Biochemist: The target is a DUF2642 domain-containing protein from Paenibacillus, possibly just one domain of it: MNSSMQPMSHMPHPVVVYPVDPYVVEALKCLIGKPVVLETSRGRINGCIIEVKPDHVVLETNGRRFFVRISEIVWFMPI

The starting design is a 79-residue minibinder: SPALAGVPVPNLTVARRQLGALRKEKRGEPITAEERALFRGEPNPEQAREDLAFFEAYARRYPSPELNEIIAEFRELLQ

Here is the predicted structure of the unmutated complex.
């Protein structure tokens, strides 16, 4: 079975080298509660930032929540 | 009040990965599924030119050596 499981044995022991730029994460955190436009690899999403984690953001649009990986955000724009 | 309202903020880590994929395409080299996912469908110059215009607008307000390097690389690639 080839699922989404990530094997532990082939991972090095990195100093936390994260998939996203910490500057971007901090900038998005400053926008919690604010409306933004996200340009993503899957399209442009308008919404209000609800939550920011190191690897994703949660947007709310018309009562729906969207989980967007920060590594897929090409640019974002506060409104 | 949002200091960056109406100003697209680039994610430079993603931009560099997109540059790498576009260069491989120009050289006739295959790209990975992960590289392809950085774009809406297939890598294309029109999307890259739009992103470049946003990066240039941001750089006029908030220049940096890293951003200027990325802009120069996009310009060279898209000439």
């Amino acid at each position: 079975m080839n699922s989404s499981m990530q094997p532990m044995s082939h991972m090095p022991h990195p100093v936390v080298v994260y998939p996203v730029d910490p500057y971007v994460v901090e900038a998005l955190k400053c926008l919690i509660g604010k409306p933004v436009v996200l340009e993503t690899s899957r399209g442009r999403i308008n919404g209000c930032i609800i939550e920011v984690k190191p690897d994703h953001v949660v947007l709310e649009t018309n009562g729906r929540r969207f989980f967007v990986r920060i590594s897929e955000i090409v640019w974002f724009m506060p409104i | 009040s949002p200091a960056l309202a109406g100003v697209p903020v680039p994610n430079l880590t993603v931009a560099r990965r997109q540059l790498g994929a576009l260069r491989k395409e120009k050289r006739g080299e295959p790209i990975t599924a992960e590289e392809r996912a950085l774009f809406r469908g297939e890598p294309n110059p029109e999307q890259a030119r739009e992103d470049l215009a946003f990066f240039e607008a941001y750089a006029r307000r908030y220049p940096s050596p890293e951003l200027n390097e990325i802009i120069a690389e996009f310009r060279e690639l898209l000439q």

Where do they meet?

Structural biologist: The binder's N-terminal loop runs along a target strand, Val74 to Pro78, near a helix bearing Val24. The binder's helices and another loop reach the target's Ser71, Trp75 and the stretch around Glu39. All structures and binding outcomes here are computer predictions, not measurements.

Biochemist: The first step gives the binder methionine in place of Asn11 and histidine in place of Phe39. Does that strengthen or weaken the complex?

Structural biologist: It is predicted to weaken it greatly, leaving no reliable pose. Asn11, in the loop, rests against the target's Val24 and hydrogen-bonds to the backbone of Ile70, Ile73 and Val74. Methionine lacks its side-chain amide, a likelier culprit than losing Phe39, which only grazes the target's Ser41 from helix 2.

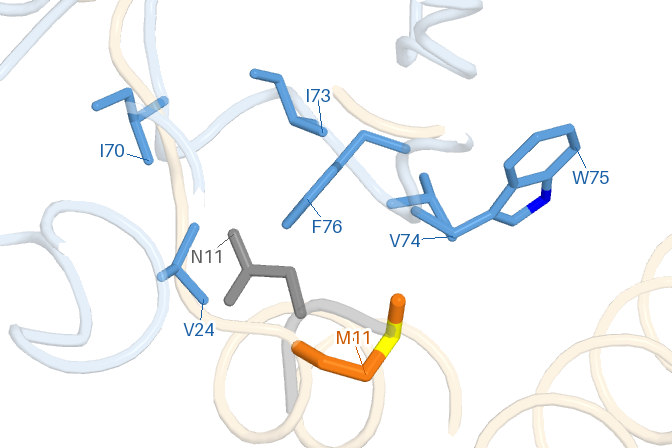
Methionine in place of Asn11, laid onto the earlier pose near the target's Val24, Ile70 and Ile73, with the old side chain gray, the new orange and target residues blue. Here and below, any dashes link polar atoms that lie close in one sampled model; the description keeps to bonds found in a majority of the models.

Biochemist: Is threonine in place of Asn11, with tyrosine in place of Ala37, likely to gain or lose affinity?

Structural biologist: Likely to lose it, the model says. Threonine keeps the Val24 contact and the backbone pairing with Val74, but drops the bonds to Ile70 and Ile73, perhaps being too short. In helix 2, tyrosine loses Ala37's backbone bond to the target's Ser41. The pose shifts, and the binder's Val14 leaves Ser71.

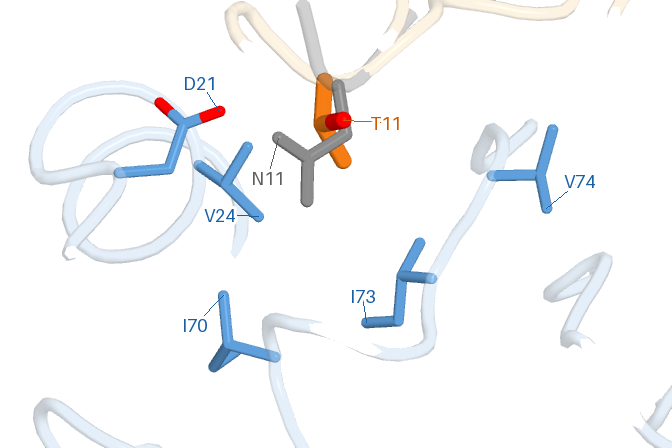
Threonine in place of Asn11, near the target's Val24, Ile70, Ile73 and Val74.

Biochemist: What is the net effect of methionine in place of Val9 and glutamine in place of Arg40?

Structural biologist: A predicted loss in binding. Methionine preserves the loop's backbone bond and packing with the target's Phe76, and also reaches Ala27. Glutamine lies against the target's Ser41 and Arg42 but, being neutral, cannot form Arg40's salt bridge to Glu39. That may outweigh the extra packing.

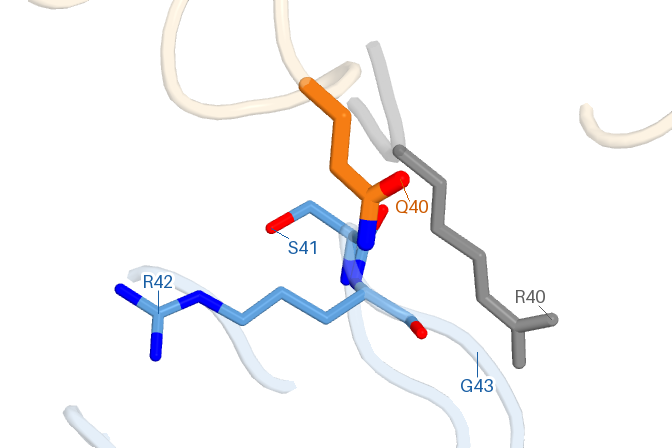
Glutamine in place of Arg40, the old binder laid onto the new pose, near the target's Ser41, Arg42 and Gly43.

Biochemist: With aspartate in place of Val7 and asparagine in place of Arg40, is binding tightened or loosened?

Structural biologist: Loosened, by the look of the prediction. Asparagine gains a backbone bond to the target's Ser41, but the salt bridge goes again. Aspartate, like valine, only skims the target's strand. The binder's Ala3 and Leu4 pick up Leu31 and Cys30, while its Gly6 loses a backbone bond to Pro78 and its Pro8 leaves Trp75.

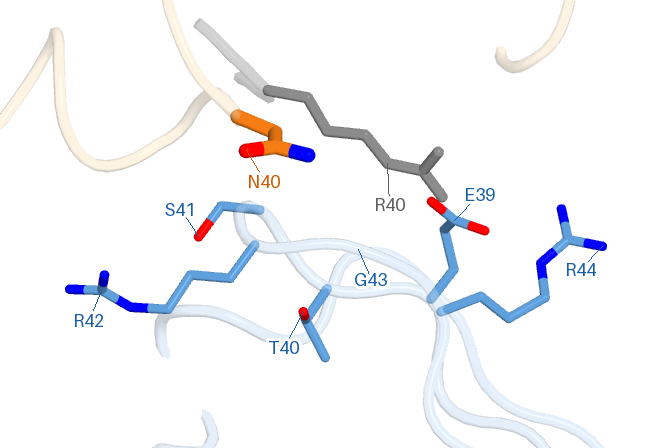
Asparagine in place of Arg40, beside the target's Glu39 to Arg44.

Biochemist: Do alanine in place of Gly6 and proline in place of Arg40 strengthen or weaken the complex?

Structural biologist: They weaken it severely in the model, which finds no trustworthy pose. Both are loop positions. Proline removes the charge that pairs with the target's Glu39 and restricts the backbone, while alanine may disfavor the shape that lets Gly6 bond to Pro78. Either could be responsible.

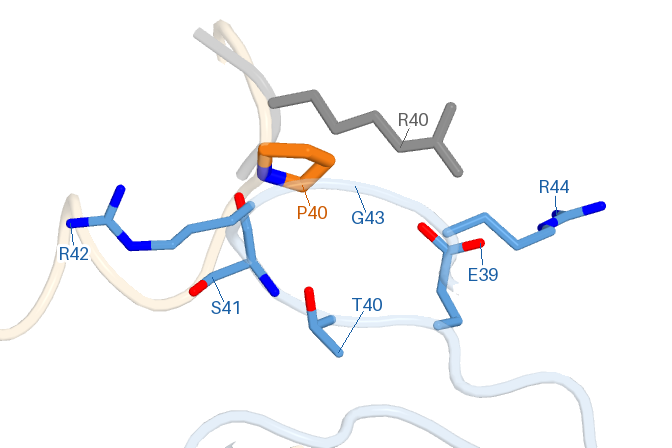
Proline in place of Arg40, beside the target's Glu39 to Arg44.

Biochemist: How is affinity likely to fare with isoleucine in place of Val7 and threonine in place of Val14?

Structural biologist: It is expected to fall. Isoleucine stays as peripheral as valine. In helix 1, Val14 sits against the target's Ser71 and Val74; threonine keeps both and bonds to the backbone of Ser71 and Ile73. The binder's Thr13 and Arg17 also gain Pro19 and Tyr18. These added contacts don't explain the loss.

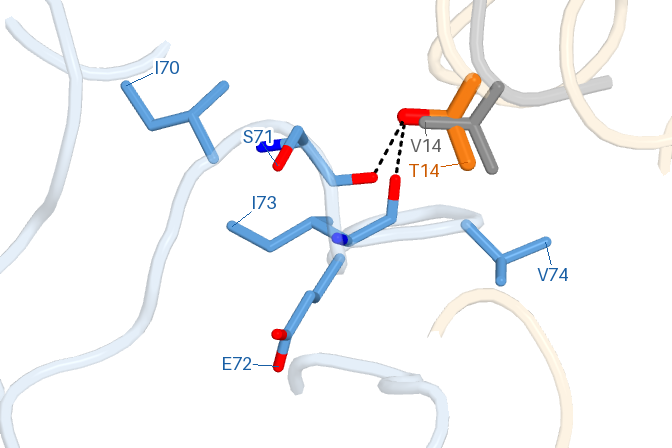
Threonine in place of Val14, near the target's Ser71, Ile73 and Val74.

Biochemist: What is the net effect of valine in place of Ala3 and threonine in place of Phe54?

Structural biologist: A predicted gain, making this the best design so far. Ala3, near the loop's tip, has no lasting contact, whereas valine meets the target's Leu31, plausibly burying hydrophobic surface. In helix 3, threonine lies against the target's Trp75 as phenylalanine does, so that contact needs no ring. Both edits carry forward, with the credit unassigned.

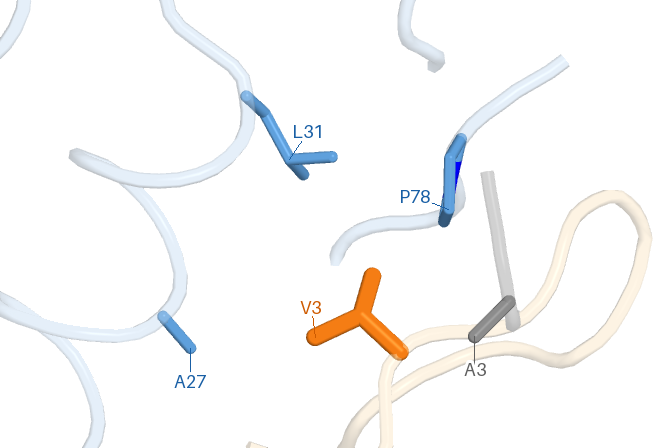
Valine in place of Ala3, the old binder laid onto the new pose, near the target's Ala27, Leu31 and Pro78.

Biochemist: On that design, do glycine in place of Ala5 and lysine in place of Arg17 tighten or loosen binding?

Structural biologist: They loosen it considerably, as modelled. Arg17, in helix 1, lies against the target's Tyr18; lysine, lacking the flat guanidinium group that suits an aromatic ring, only brushes Pro19. Ala5 makes little contact, but glycine may slacken the loop, and the neighboring Gly6 loses its bond to the target's Pro78.

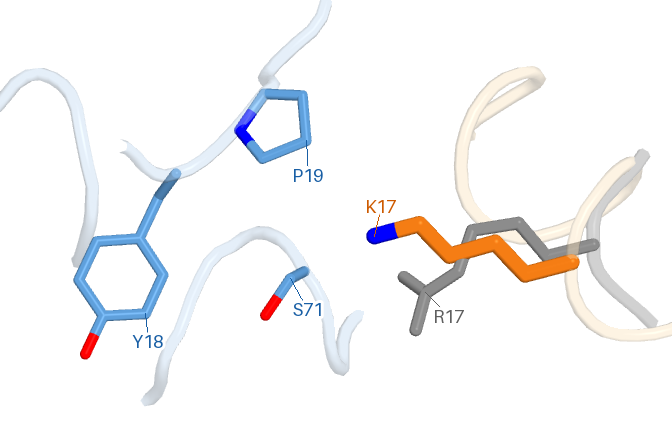
Lysine in place of Arg17, near the target's Tyr18, Pro19 and Ser71.

Biochemist: Does methionine in place of Asn11, now with threonine in place of Val14, strengthen or weaken the complex?

Structural biologist: It is computed to weaken it drastically, with no dependable pose. Both designs with Met11 end this way, whereas Thr14 still docks in another pairing. That points to the loss of Asn11's hydrogen bonds to the target's backbone, though neither edit appears alone.

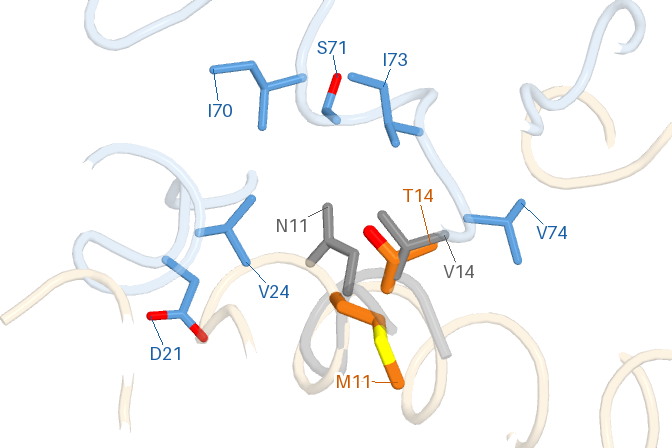
Methionine in place of Asn11 and threonine in place of Val14, laid onto the earlier pose near the target's Val24, Ser71 and Val74.

Biochemist: Are proline in place of Ala5 and tryptophan in place of Glu34 likely to gain or lose affinity?

Structural biologist: Likely neither; predicted affinity holds, and the edits aren't kept. Proline grazes the target's Pro78 and Ile79 as alanine does. Glu34, in helix 2, only brushes Val16 and Tyr18, and tryptophan finds no stable partner. The binder's Arg40 leaves Gly43 but also escapes the like-charged Arg44.

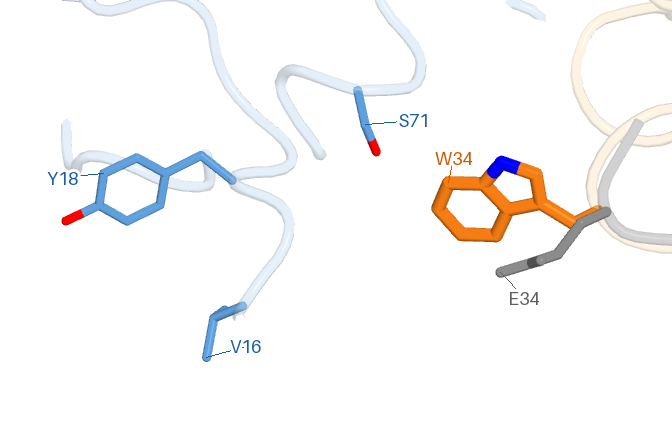
Tryptophan in place of Glu34, near the target's Val16, Tyr18 and Ser71.

Biochemist: What is the net effect of alanine in place of Leu4 and threonine in place of Gly6?

Structural biologist: A net loss in computed binding. Alanine gives up Leu4's faint touch on the target's Pro78. Threonine loses Gly6's backbone bond to that residue and merely skims Met77. The loop may need a backbone conformation that comes most easily to glycine.

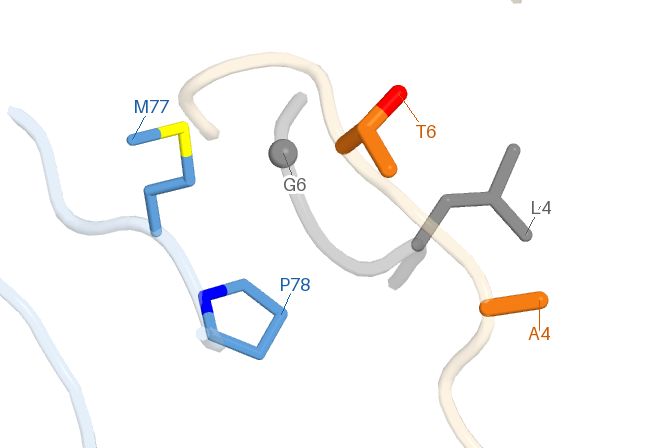
Threonine in place of Gly6 and alanine in place of Leu4, near the target's Met77 and Pro78.

Biochemist: With isoleucine in place of Gly6 and tyrosine in place of Leu38, is binding tightened or loosened?

Structural biologist: Much loosened, the prediction suggests. Isoleucine forfeits the Pro78 bond and makes no consistent contact. In helix 2, tyrosine remains marginal like leucine, near the target's Ser41 and Ser71, and the binder's Arg40 leaves Gly43. Alanine, threonine and isoleucine at position 6 all accompany losses, which suggests a side chain is unwelcome there.

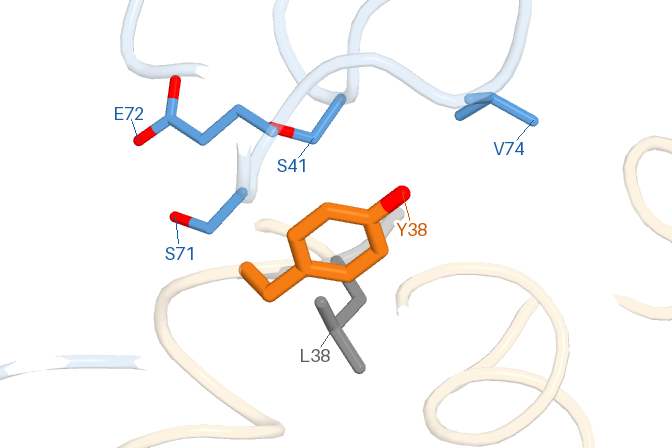
Tyrosine in place of Leu38, near the target's Ser41, Ser71 and Glu72.

Biochemist: Do leucine in place of Val7 and alanine in place of Pro8 strengthen or weaken the complex?

Structural biologist: They are predicted to strengthen it, and both enter the best design so far. Leucine skims the target's strand as valine does, and alanine keeps proline's packing on Trp75 and Met77, so the contacts don't explain the gain. Perhaps removing the proline ring lets the loop settle more comfortably.

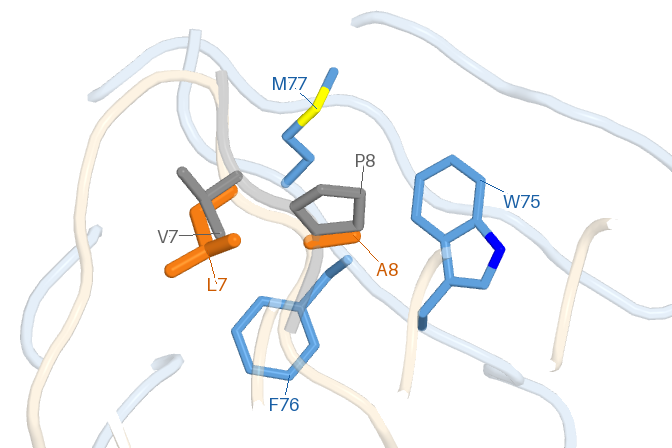
Alanine in place of Pro8 and leucine in place of Val7, beside the target's Trp75, Phe76 and Met77.

Biochemist: From there, is proline in place of Ala5, with tyrosine in place of Phe55, likely to gain or lose affinity?

Structural biologist: Likely to gain, by the model, so this becomes the best design so far. Proline again only grazes the target's Pro78 and Ile79. Tyrosine, in helix 3, just reaches Val74, where phenylalanine has no regular contact, while the binder's Val14 leaves Ser71. Pro5's earlier neutral showing hints at tyrosine, but its partner and background differ there.

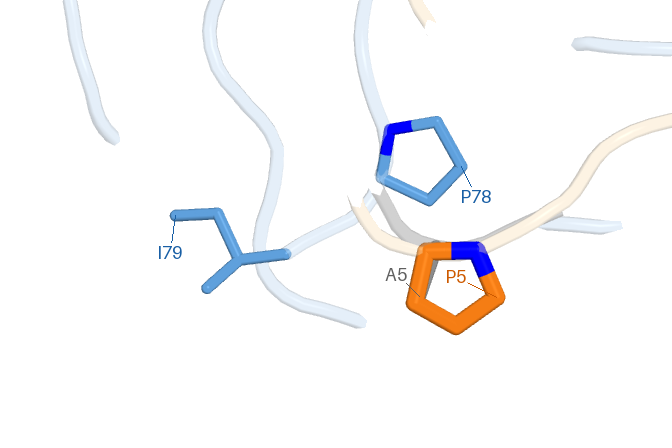
Proline in place of Ala5, near the target's Pro78 and Ile79.

Biochemist: What is the net effect of isoleucine in place of Val3 and histidine in place of Tyr55?

Structural biologist: A modelled loss. Isoleucine adds the target's Ala27 and Pro78 to the Leu31 contact, and the binder's Val14 and Arg40 regain Ser71 and Gly43. Histidine lightly touches Val74 and Trp75. Its smaller, more polar ring may suit that hydrophobic surface less than tyrosine's, but the contacts offer no clear cause.

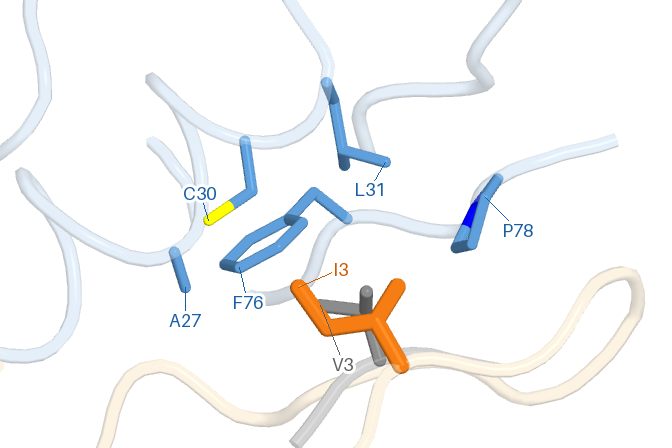
Isoleucine in place of Val3, near the target's Ala27, Leu31 and Pro78.

Biochemist: With leucine in place of Val3 and asparagine in place of Asp51, is binding tightened or loosened?

Structural biologist: Seemingly neither, in the prediction, so the best design so far stands. Leucine spreads from the target's Leu31 onto Ala27 and Cys30. Asparagine, in helix 3, stays at the fringe of Val74 and Trp75. The binder's Val14 and Ala37 recover contacts, but its Arg17 loses a bond to Ser71's backbone, so the changes may cancel.

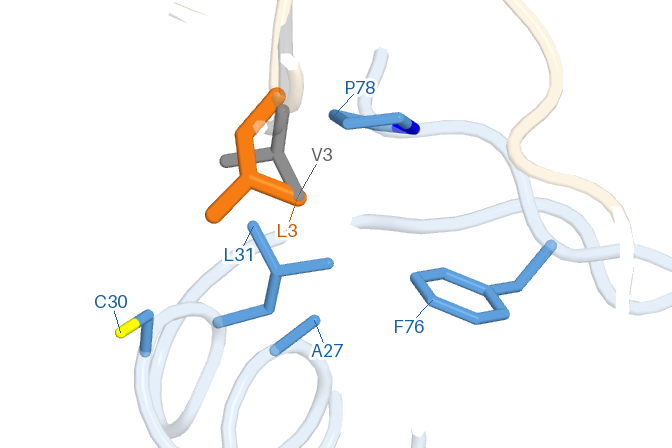
Leucine in place of Val3, near the target's Ala27, Cys30 and Leu31.

Biochemist: Do tryptophan in place of Leu7 and isoleucine in place of Gln18 strengthen or weaken the complex?

Structural biologist: They are predicted to weaken it sharply. Isoleucine, in helix 1, sits more firmly against the target's Val74, and the binder's Val14 regains Ser71. Tryptophan makes no more contact than leucine, while its neighbor Ala8 loses the target's Met77. The bulky ring may disturb the loop, though that is only an inference.

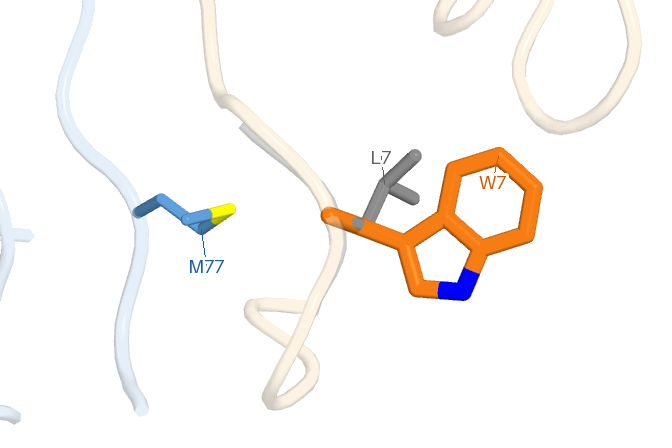
Tryptophan in place of Leu7, near the target's Met77.

Biochemist: Which design comes out best overall?

Structural biologist: The one that adds Val3, Pro5, Leu7, Ala8, Thr54 and Tyr55 to the start. Its predicted binding is far better, with a confidently modelled interface: SPVLPGLAVPNLTVARRQLGALRKEKRGEPITAEERALFRGEPNPEQAREDLATYEAYARRYPSPELNEIIAEFRELLQ

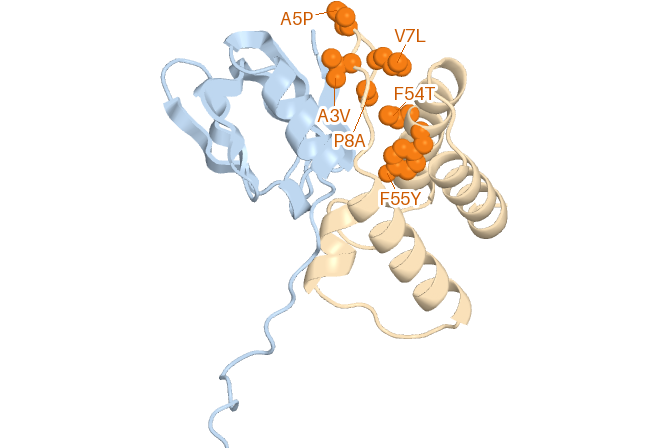
The whole final complex, with the target pale blue, the binder pale orange and side chains that differ from the start as orange spheres.

Biochemist: So what does this target want from a binder?

Structural biologist: The predictions favor a loop hydrogen-bonded along the target's strand: the binder's Gly6 to Pro78, Val9 to Phe76 and Asn11 to Val74, with Asn11's amide also reaching the backbone of Ile70 and Ile73. Around it they favor modest side chains: Val3 on the target's Leu31, Ala8 on Trp75 and Met77, Val14 on Val74 and Thr54 on Trp75. Polar support comes from the binder's Arg40 pairing with Glu39, Arg17 meeting Tyr18 and Ser71, and Glu34 bonding to Tyr18, though that last one seems dispensable.

Since the edits come in pairs, the cautions are inferences. The predictions argue against replacing the binder's Gly6, Asn11 or Arg40, and more tentatively against glycine at 5, tryptophan at 7, threonine at 14, lysine at 17 and histidine at 55. Extra contacts alone are no guide: they repeatedly appear without any gain in predicted binding.